Engineer: The target is YheE from Bacillaceae: MFSHFQYKSVGLKARKPKWEISFFYQGSYYRALYLHDGQFDWFEPAPPESEQEKLQSQIHELMLFHVYEK

The starting binder is a nanobody: QVQLVESGGGLVQAGGSLRLSCAASGAASSLVVMTWFRQAPGKEREFVAAVLVKFGTTTYLPSVKGRFTISRDNAKNTVYLQMSSLKPEDTAVYYCGGLLALRIGKKDDQDYWGQGTQVTVSS

Structure prediction before any mutation:
Amino acid sequence: MFSHFQYKSVGLKARKPKWEISFFYQGSYYRALYLHDGQFDWFEPAPPESEQEKLQSQIHELMLFHVYEK
Amino acid sequence: QVQLVESGGGLVQAGGSLRLSCAASGAASSLVVMTWFRQAPGKEREFVAAVLVKFGTTTYLPSVKGRFTISRDNAKNTVYLQMSSLKPEDTAVYYCGGLLALRIGKKDDQDYWGQGTQVTVSS
Repeated sequence: MFSHFQYKSVGLKARKPKWEISFFYQGSYYRALYLHDGQFDWFEPAPPESEQEKLQSQIHELMLFHVYEK
Repeated sequence: QVQLVESGGGLVQAGGSLRLSCAASGAASSLVVMTWFRQAPGKEREFVAAVLVKFGTTTYLPSVKGRFTISRDNAKNTVYLQMSSLKPEDTAVYYCGGLLALRIGKKDDQDYWGQGTQVTVSS
């Protein structure tokens, strides 16, 4: 499981929203841009490819939850 | 340029099941999130369930979690809401919404809305 998940909007003038996200996973710190359609643009270092699908699925859940949060 | 059409509503006894469909047409491949909302008479429209279309990720209103399942068939540009263990309080018009982008903030800010389908749960 990852911890200390954070997200913030970037590109205030952008037509399509995107977020910079960050978290810790297995002792390492990761950052990415989360695009308007749910695609990831990982900053270096990216998580191991074998872990990316699982991590991305969990992050999708968090981001989708925030769309409907009151 | 996207049209959403709900179907599958009807009358069902409490404890019963029903499956709603939301068919998207036009530029439907541009949809990022598809969502079910519901509105009971005299109440505000409320979020029920959403799916991140490309990835299959879902989220639910807590009161329906475990009873309702949202799913997708991307080949048909259709999203379903499988409802089980229905209660009279689930009675509402169910609306399909569509988003062209993930947006955090106003949950009612959908890019497209369907016309709604009535679900009535009798006790």

Where does it sit?

Analyst: Against the target's helical residues H60 to Y68, nearby strand residues such as W19 and Y34, and the loop holding H36 and D37. Numbering runs sequentially along each chain, with no antibody scheme. All structures and binding changes here are computed, and none is confirmed by measurement.

Engineer: The binder's T35, in CDR1, hydrogen-bonds to target Y68 and rests against it. Is T35I worth it?

Analyst: Probably not; binding is predicted to fall. Isoleucine still touches Y68 but has no hydroxyl, so the missing hydrogen bond is the likely cost.

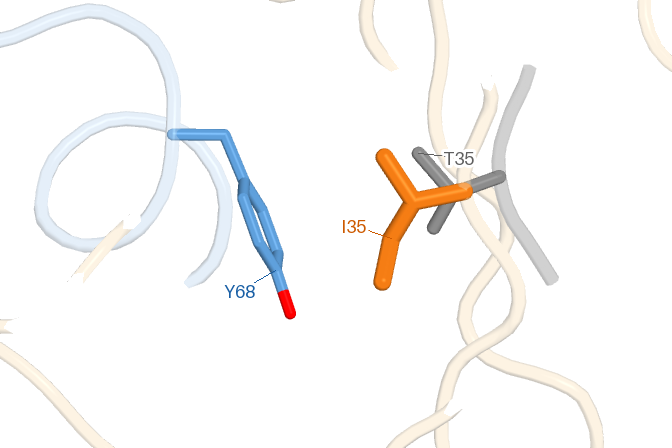
T35I beside target Y68, with the old side chain gray, the new one orange and the target blue. Each close-up shows one of several predicted models, with close polar atoms joined by dashes; a bond that most other predictions lack is treated as absent in the text.

Engineer: Binder L52, in CDR2, lies against target H60. How does T35Y/L52F fare against the current lead?

Analyst: Far worse, by prediction. The mutant has no reliable placement on the target. The aromatic rings may crowd the interface, but neither swap can be blamed individually.

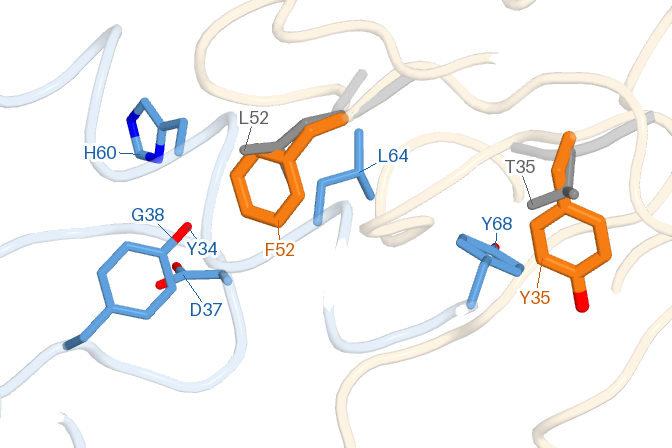
T35Y/L52F laid onto the earlier design's pose, near target H60, L64 and Y68.

Engineer: Binder K54 in CDR2 grazes target Q39, and G105 in CDR3 grazes H66 and V67. Which binds more tightly, K54D/G105L or the current lead?

Analyst: Neither; they look equivalent in the predictions. D54 finds no lasting contact. L105 meets V67 and Y68 and forms a backbone hydrogen bond with V67, but binder I104 leaves Y7 and W19, and K107 leaves Y68. Gains and losses may cancel.

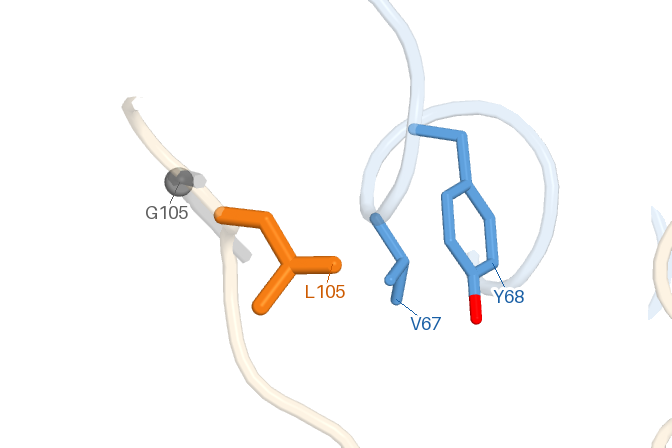
G105L beside target V67 and Y68.

Engineer: True or false: L52V, shortening the side chain on target H60, weakens binding.

Analyst: True, it is predicted to become much weaker. Valine touches L64 instead, and the bond from binder T35 to Y68 disappears. Leucine's reach may help seat the wider interface.

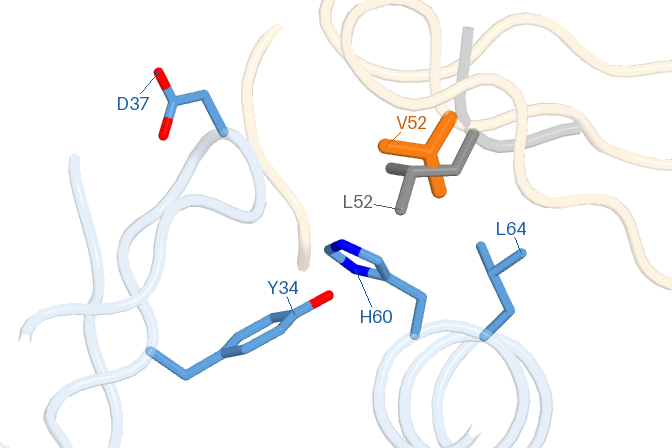
L52V among target Y34, D37, H60 and L64.

Engineer: Binder V32 in CDR1 touches target D37, and A50 in CDR2 touches L64 and Y68. Does V32L/A50V push affinity up or down?

Analyst: Down, as modelled. L32 adds H36, V50 keeps alanine's partners, and binder T57 reaches L64. However, binder V33 loses L64 and I104 loses H66. Extra bulk from either swap may displace useful packing.

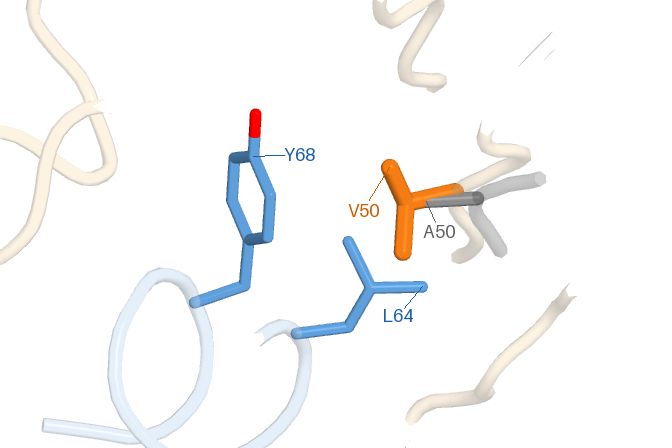
A50V beside target L64 and Y68.

Engineer: Binder F55, in CDR2, covers target G38, Q39 and H60. Does F55Y make a better or a worse binder?

Analyst: A better one is predicted, and it becomes the current lead. Tyrosine stays on G38 and H60 but gives up Q39, while binder V33 loses Y68. No new hydrogen bond to the target appears, so the contacts don't explain the gain.

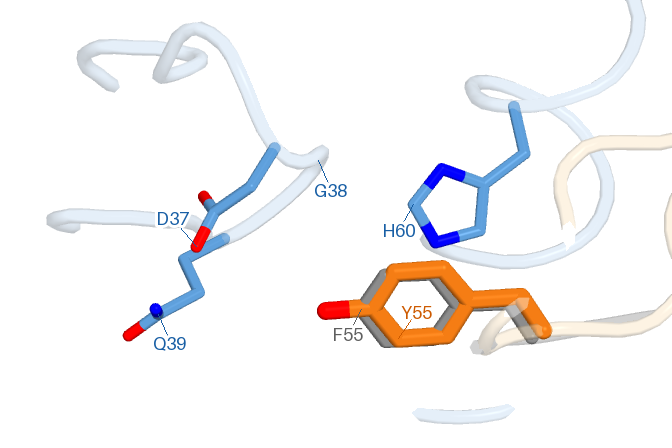
F55Y near target G38, Q39 and H60.

Engineer: With Y55 on G38 and H60, and CDR3's R103 brushing target P17, W19 and V67, is Y55D/R103N worth it?

Analyst: Probably not; a large drop is predicted. D55 keeps only H60, and N103 skims W19 and V67. Binder K54 gains G38 and Q39 and V33 regains Y68, but T35's hydrogen bond goes. Trading a ring for a negative charge near target D37 is a plausible cause, though the swaps aren't separated.

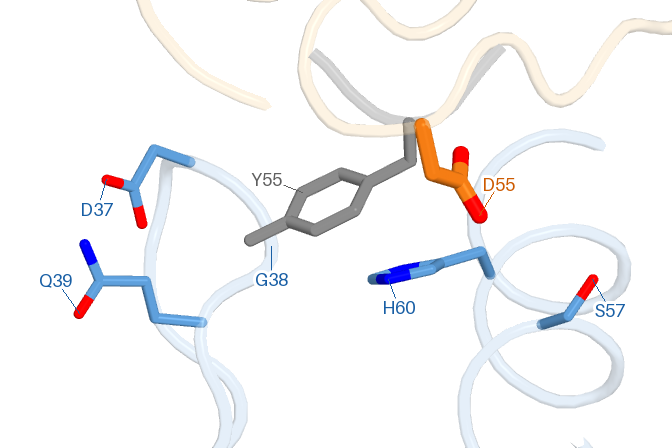
Y55D near target D37, G38 and H60.

Engineer: How does L52H, again replacing the leucine on target H60, fare?

Analyst: It is predicted to fare far worse. Histidine hydrogen-bonds to the backbone of D37 but leaves H60, while binder V33 picks up Y68 and T59 picks up F65. The polar bond apparently cannot replace leucine's nonpolar fit.

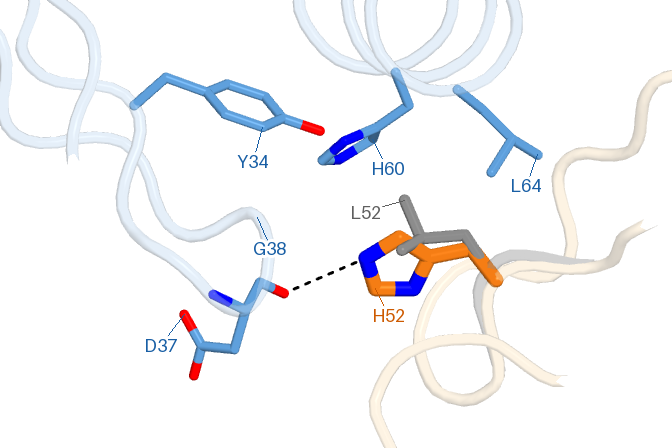
H52 of the L52H mutant near target D37 and H60.

Engineer: Binder K107, in CDR3, leans on target Y68. Which binds more tightly, K107G or the current lead?

Analyst: K107G, by prediction, so it takes over with F55Y retained. The backbones of G107 and binder K106 now hydrogen-bond with V67. Binder L102 gains a backbone bond to W19 and R103 settles on P17, though framework F37 loses Y68. Glycine's flexibility probably lets the loop lie closer. It also removes a positive charge that sat near target K70 in the starting design.

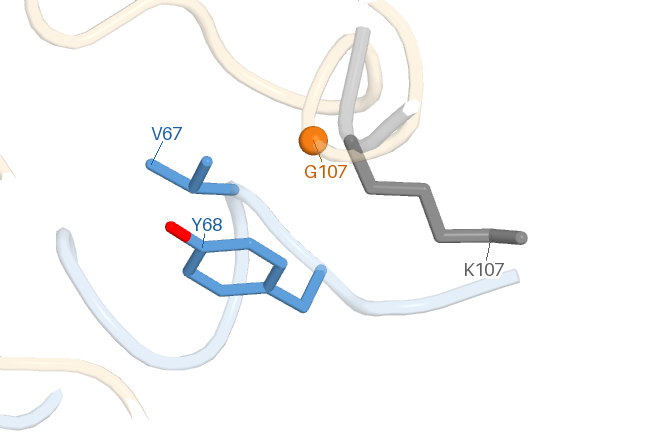
K107G beside target V67 and Y68.

Engineer: Binder I104 nestles against target Y7, W19, M63 and H66. True or false: I104P weakens binding.

Analyst: False; predicted binding barely shifts. Proline keeps all but M63, and binder A101 gains P17. A compact nonpolar ring seems adequate here, but the current lead stays.

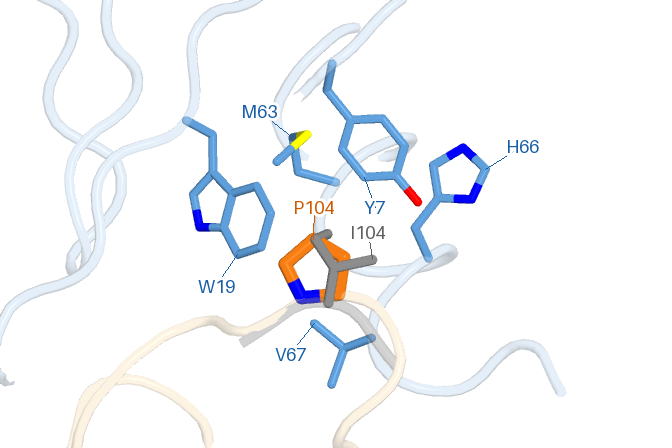
I104P among target Y7, W19, M63 and H66.

Engineer: Binder K54 only brushes target Q39. Does K54R send affinity up or down?

Analyst: Neither direction, the predictions suggest. Arginine lies against Q39 and hydrogen-bonds to it. Such a bond may gain little over the ones both groups could make with water.

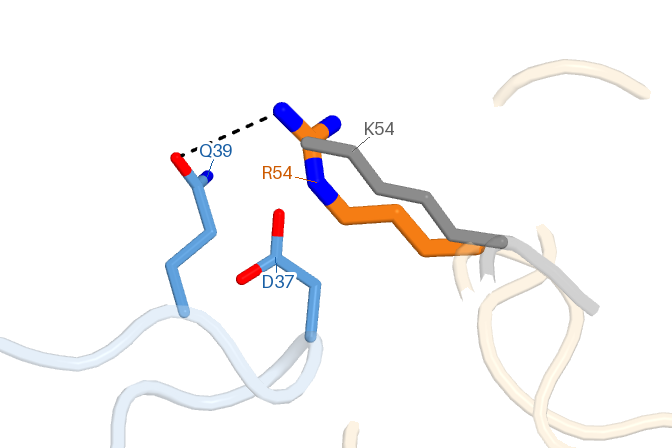
K54R near target D37 and Q39.

Engineer: CDR3's L99 grazes target V67 and Y68, and I104 sits on Y7, W19, M63 and H66. Is L99Q/I104P a better or a worse binder?

Analyst: A worse one, as computed. Q99 hydrogen-bonds to Y68 while T35 stops doing so. P104 keeps only W19, binder V32 loses H36, and V33 loses L64. Since I104P alone is neutral, suspicion falls on glutamine or the pairing, perhaps through competition for Y68.

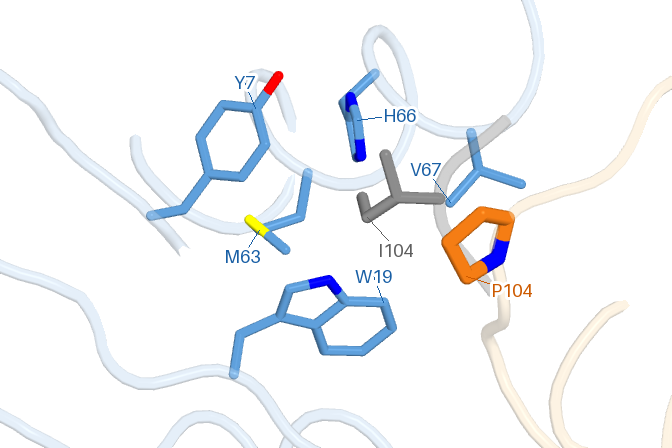
I104P, from the L99Q/I104P mutant, near target Y7, W19, M63 and H66.

Engineer: Binder R103 now rests on target P17 and hydrogen-bonds to R15's backbone, while K54 brushes Q39. Is K54R/R103V worth it?

Analyst: Not for binding; no change is expected. R54 forms a salt bridge with D37 and a hydrogen bond with Q39. V103 loses the R15 bond and only skims P17, W19 and V67, while binder A101 gains P17. This could be a trade-off, or neither position may matter much.

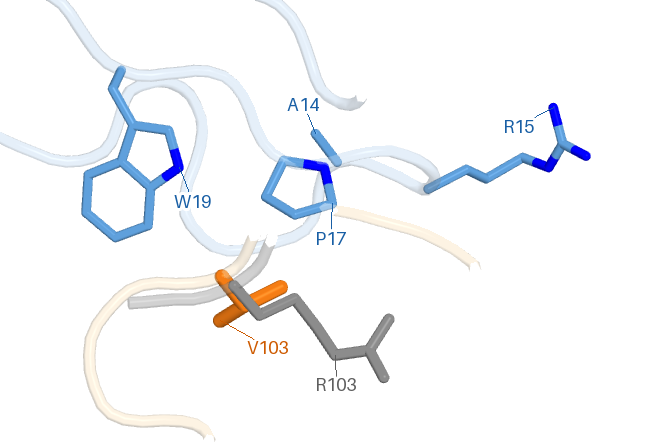
R103V, from the K54R/R103V mutant, near target R15, P17 and W19.

Engineer: How does R103V fare alone, replacing that arginine on target R15 and P17?

Analyst: About equally, by prediction. Valine rests on P17 without bonding to R15, which suggests that hydrogen bond is dispensable. The current lead is unchanged.

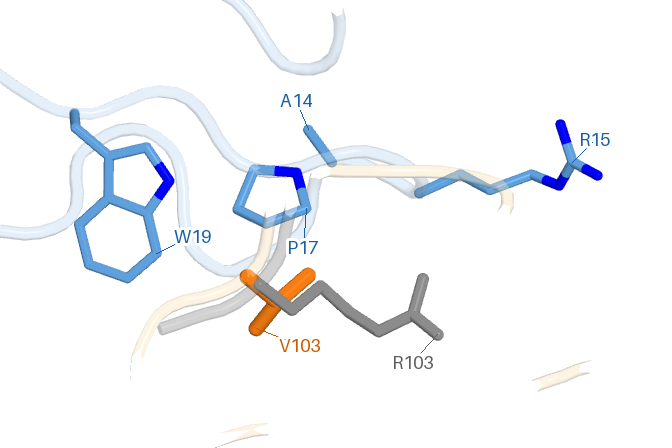
R103V alone, near target R15 and P17.

Engineer: CDR3's L102 fits against target Y34, M63 and V67, and its backbone bonds to W19 and H36. Which binds more tightly, L102Y or the current lead?

Analyst: The current lead, by a wide predicted margin. Tyrosine keeps that packing and the H36 bond, adds contact with W19 and L64, and hydrogen-bonds to Y34. But the backbone bond to W19 goes, and binder R103 yields P17 to A101. The larger ring probably pushes the loop out of place despite the added contacts.

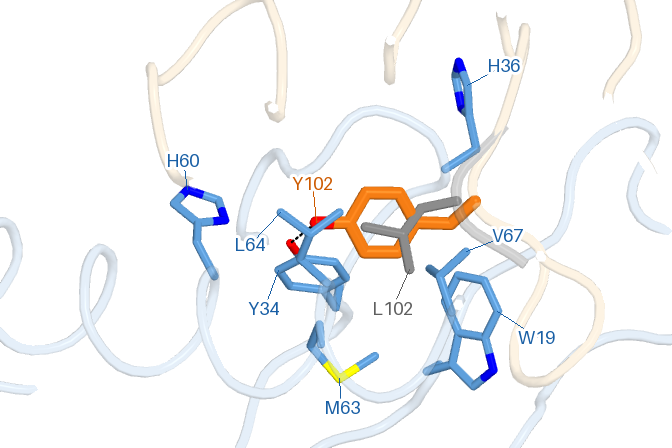
L102Y among target W19, Y34, H36, M63, L64 and V67.

Engineer: True or false: L52A, trimming the leucine on target H60 to a methyl group, weakens binding.

Analyst: True, and the predicted loss is large. Alanine hardly reaches L64. Binder F37 regains Y68, but V32 loses H36, and L102 loses M63 and its backbone bond to W19. With smaller, polar and aromatic replacements all faring badly, the aromatic one in a pair, leucine's particular shape seems to matter.

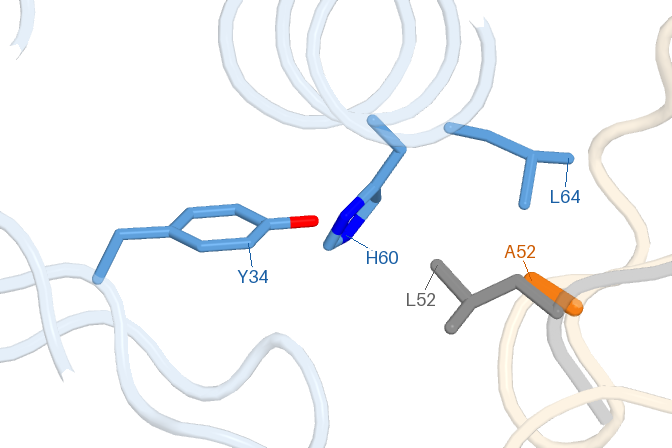
L52A near target Y34, H60 and L64.

Engineer: CDR1's V33 touches target L64 and Y68, and K54 brushes Q39. Does V33I/K54R move affinity up or down?

Analyst: Up, in the predictions, making this the current lead. I33 keeps L64 but not Y68, and R54 lies against Q39. K54R alone is neutral, which points to isoleucine fitting more snugly on L64, although V33I isn't tested alone and may need its partner.

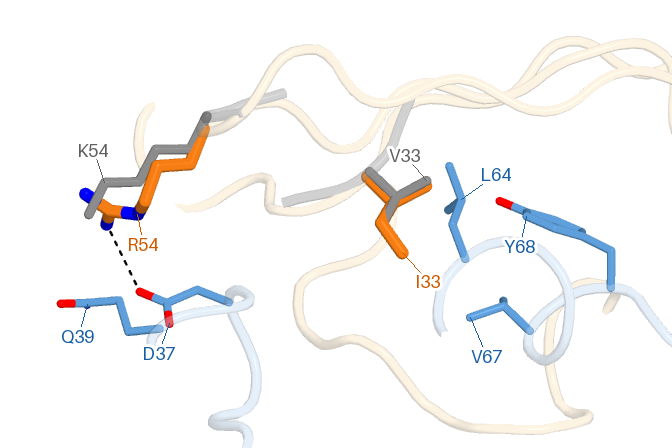
V33I/K54R near target Q39, L64 and Y68.

Engineer: Binder Y55 covers target G38 and H60, and I104 touches Y7, W19, M63 and H66. Is Y55F/I104P a better or a worse binder?

Analyst: Neither; predicted binding stays comparable, and the current lead stands. F55 regains Q39, and binder R54 hydrogen-bonds to that residue. P104 loses M63, and binder A101 shifts from K16 to P17. Tyrosine's earlier advantage may therefore depend on the surrounding sequence.

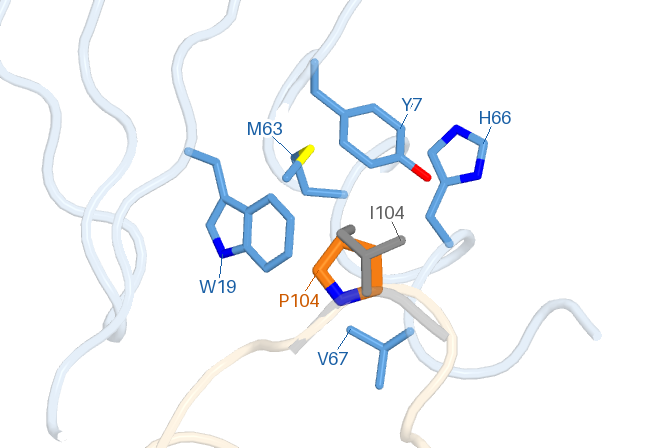
I104P, from the Y55F/I104P mutant, near target Y7, W19, M63 and H66.

Engineer: Which design comes out best overall?

Analyst: The one carrying V33I/K54R/F55Y/K107G. It is predicted to bind far better than the starting design, with a confidently modelled interface.

Its sequence is: QVQLVESGGGLVQAGGSLRLSCAASGAASSLVIMTWFRQAPGKEREFVAAVLVRYGTTTYLPSVKGRFTISRDNAKNTVYLQMSSLKPEDTAVYYCGGLLALRIGKGDDQDYWGQGTQVTVSS

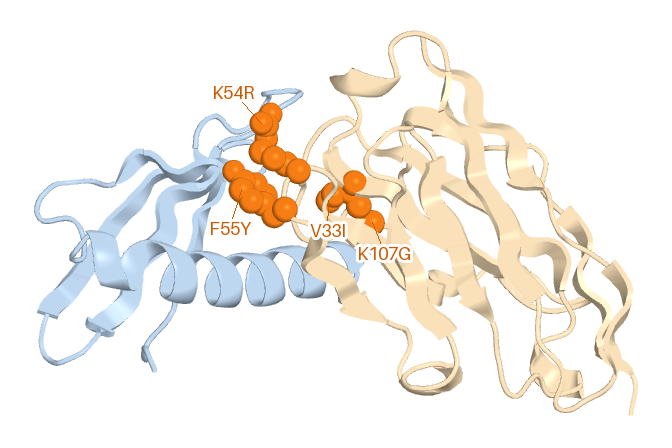
The final complex, with the target pale blue, the binder pale orange and the side chains that differ from the start as orange spheres.

Engineer: So what does this target want from a binder?

Analyst: The predictions favor closely fitted nonpolar side chains along its helix: binder L52 on H60, L102 against W19, Y34, M63 and V67, and probably I33 on L64. They also favor T35's hydroxyl for target Y68, and an aromatic ring at binder position 55 over G38 and H60, with tyrosine ahead in the single-swap comparison.

In CDR3, they favor glycine at 107, with the backbone from 105 to 107 bonding to target V67. In the final model, binder D108 also forms a salt bridge with target K70. Binder positions 54 and 103 look tolerant, and 104 accepts isoleucine or proline.

The predictions argue against replacing L52 or T35, or enlarging L102 to tyrosine. Less directly, since the evidence comes from paired swaps, they discourage added bulk at 32 and 50, aspartate at 55 and glutamine at 99. A new side-chain hydrogen bond does not seem worth having if it disturbs the packing and backbone bonds already in place.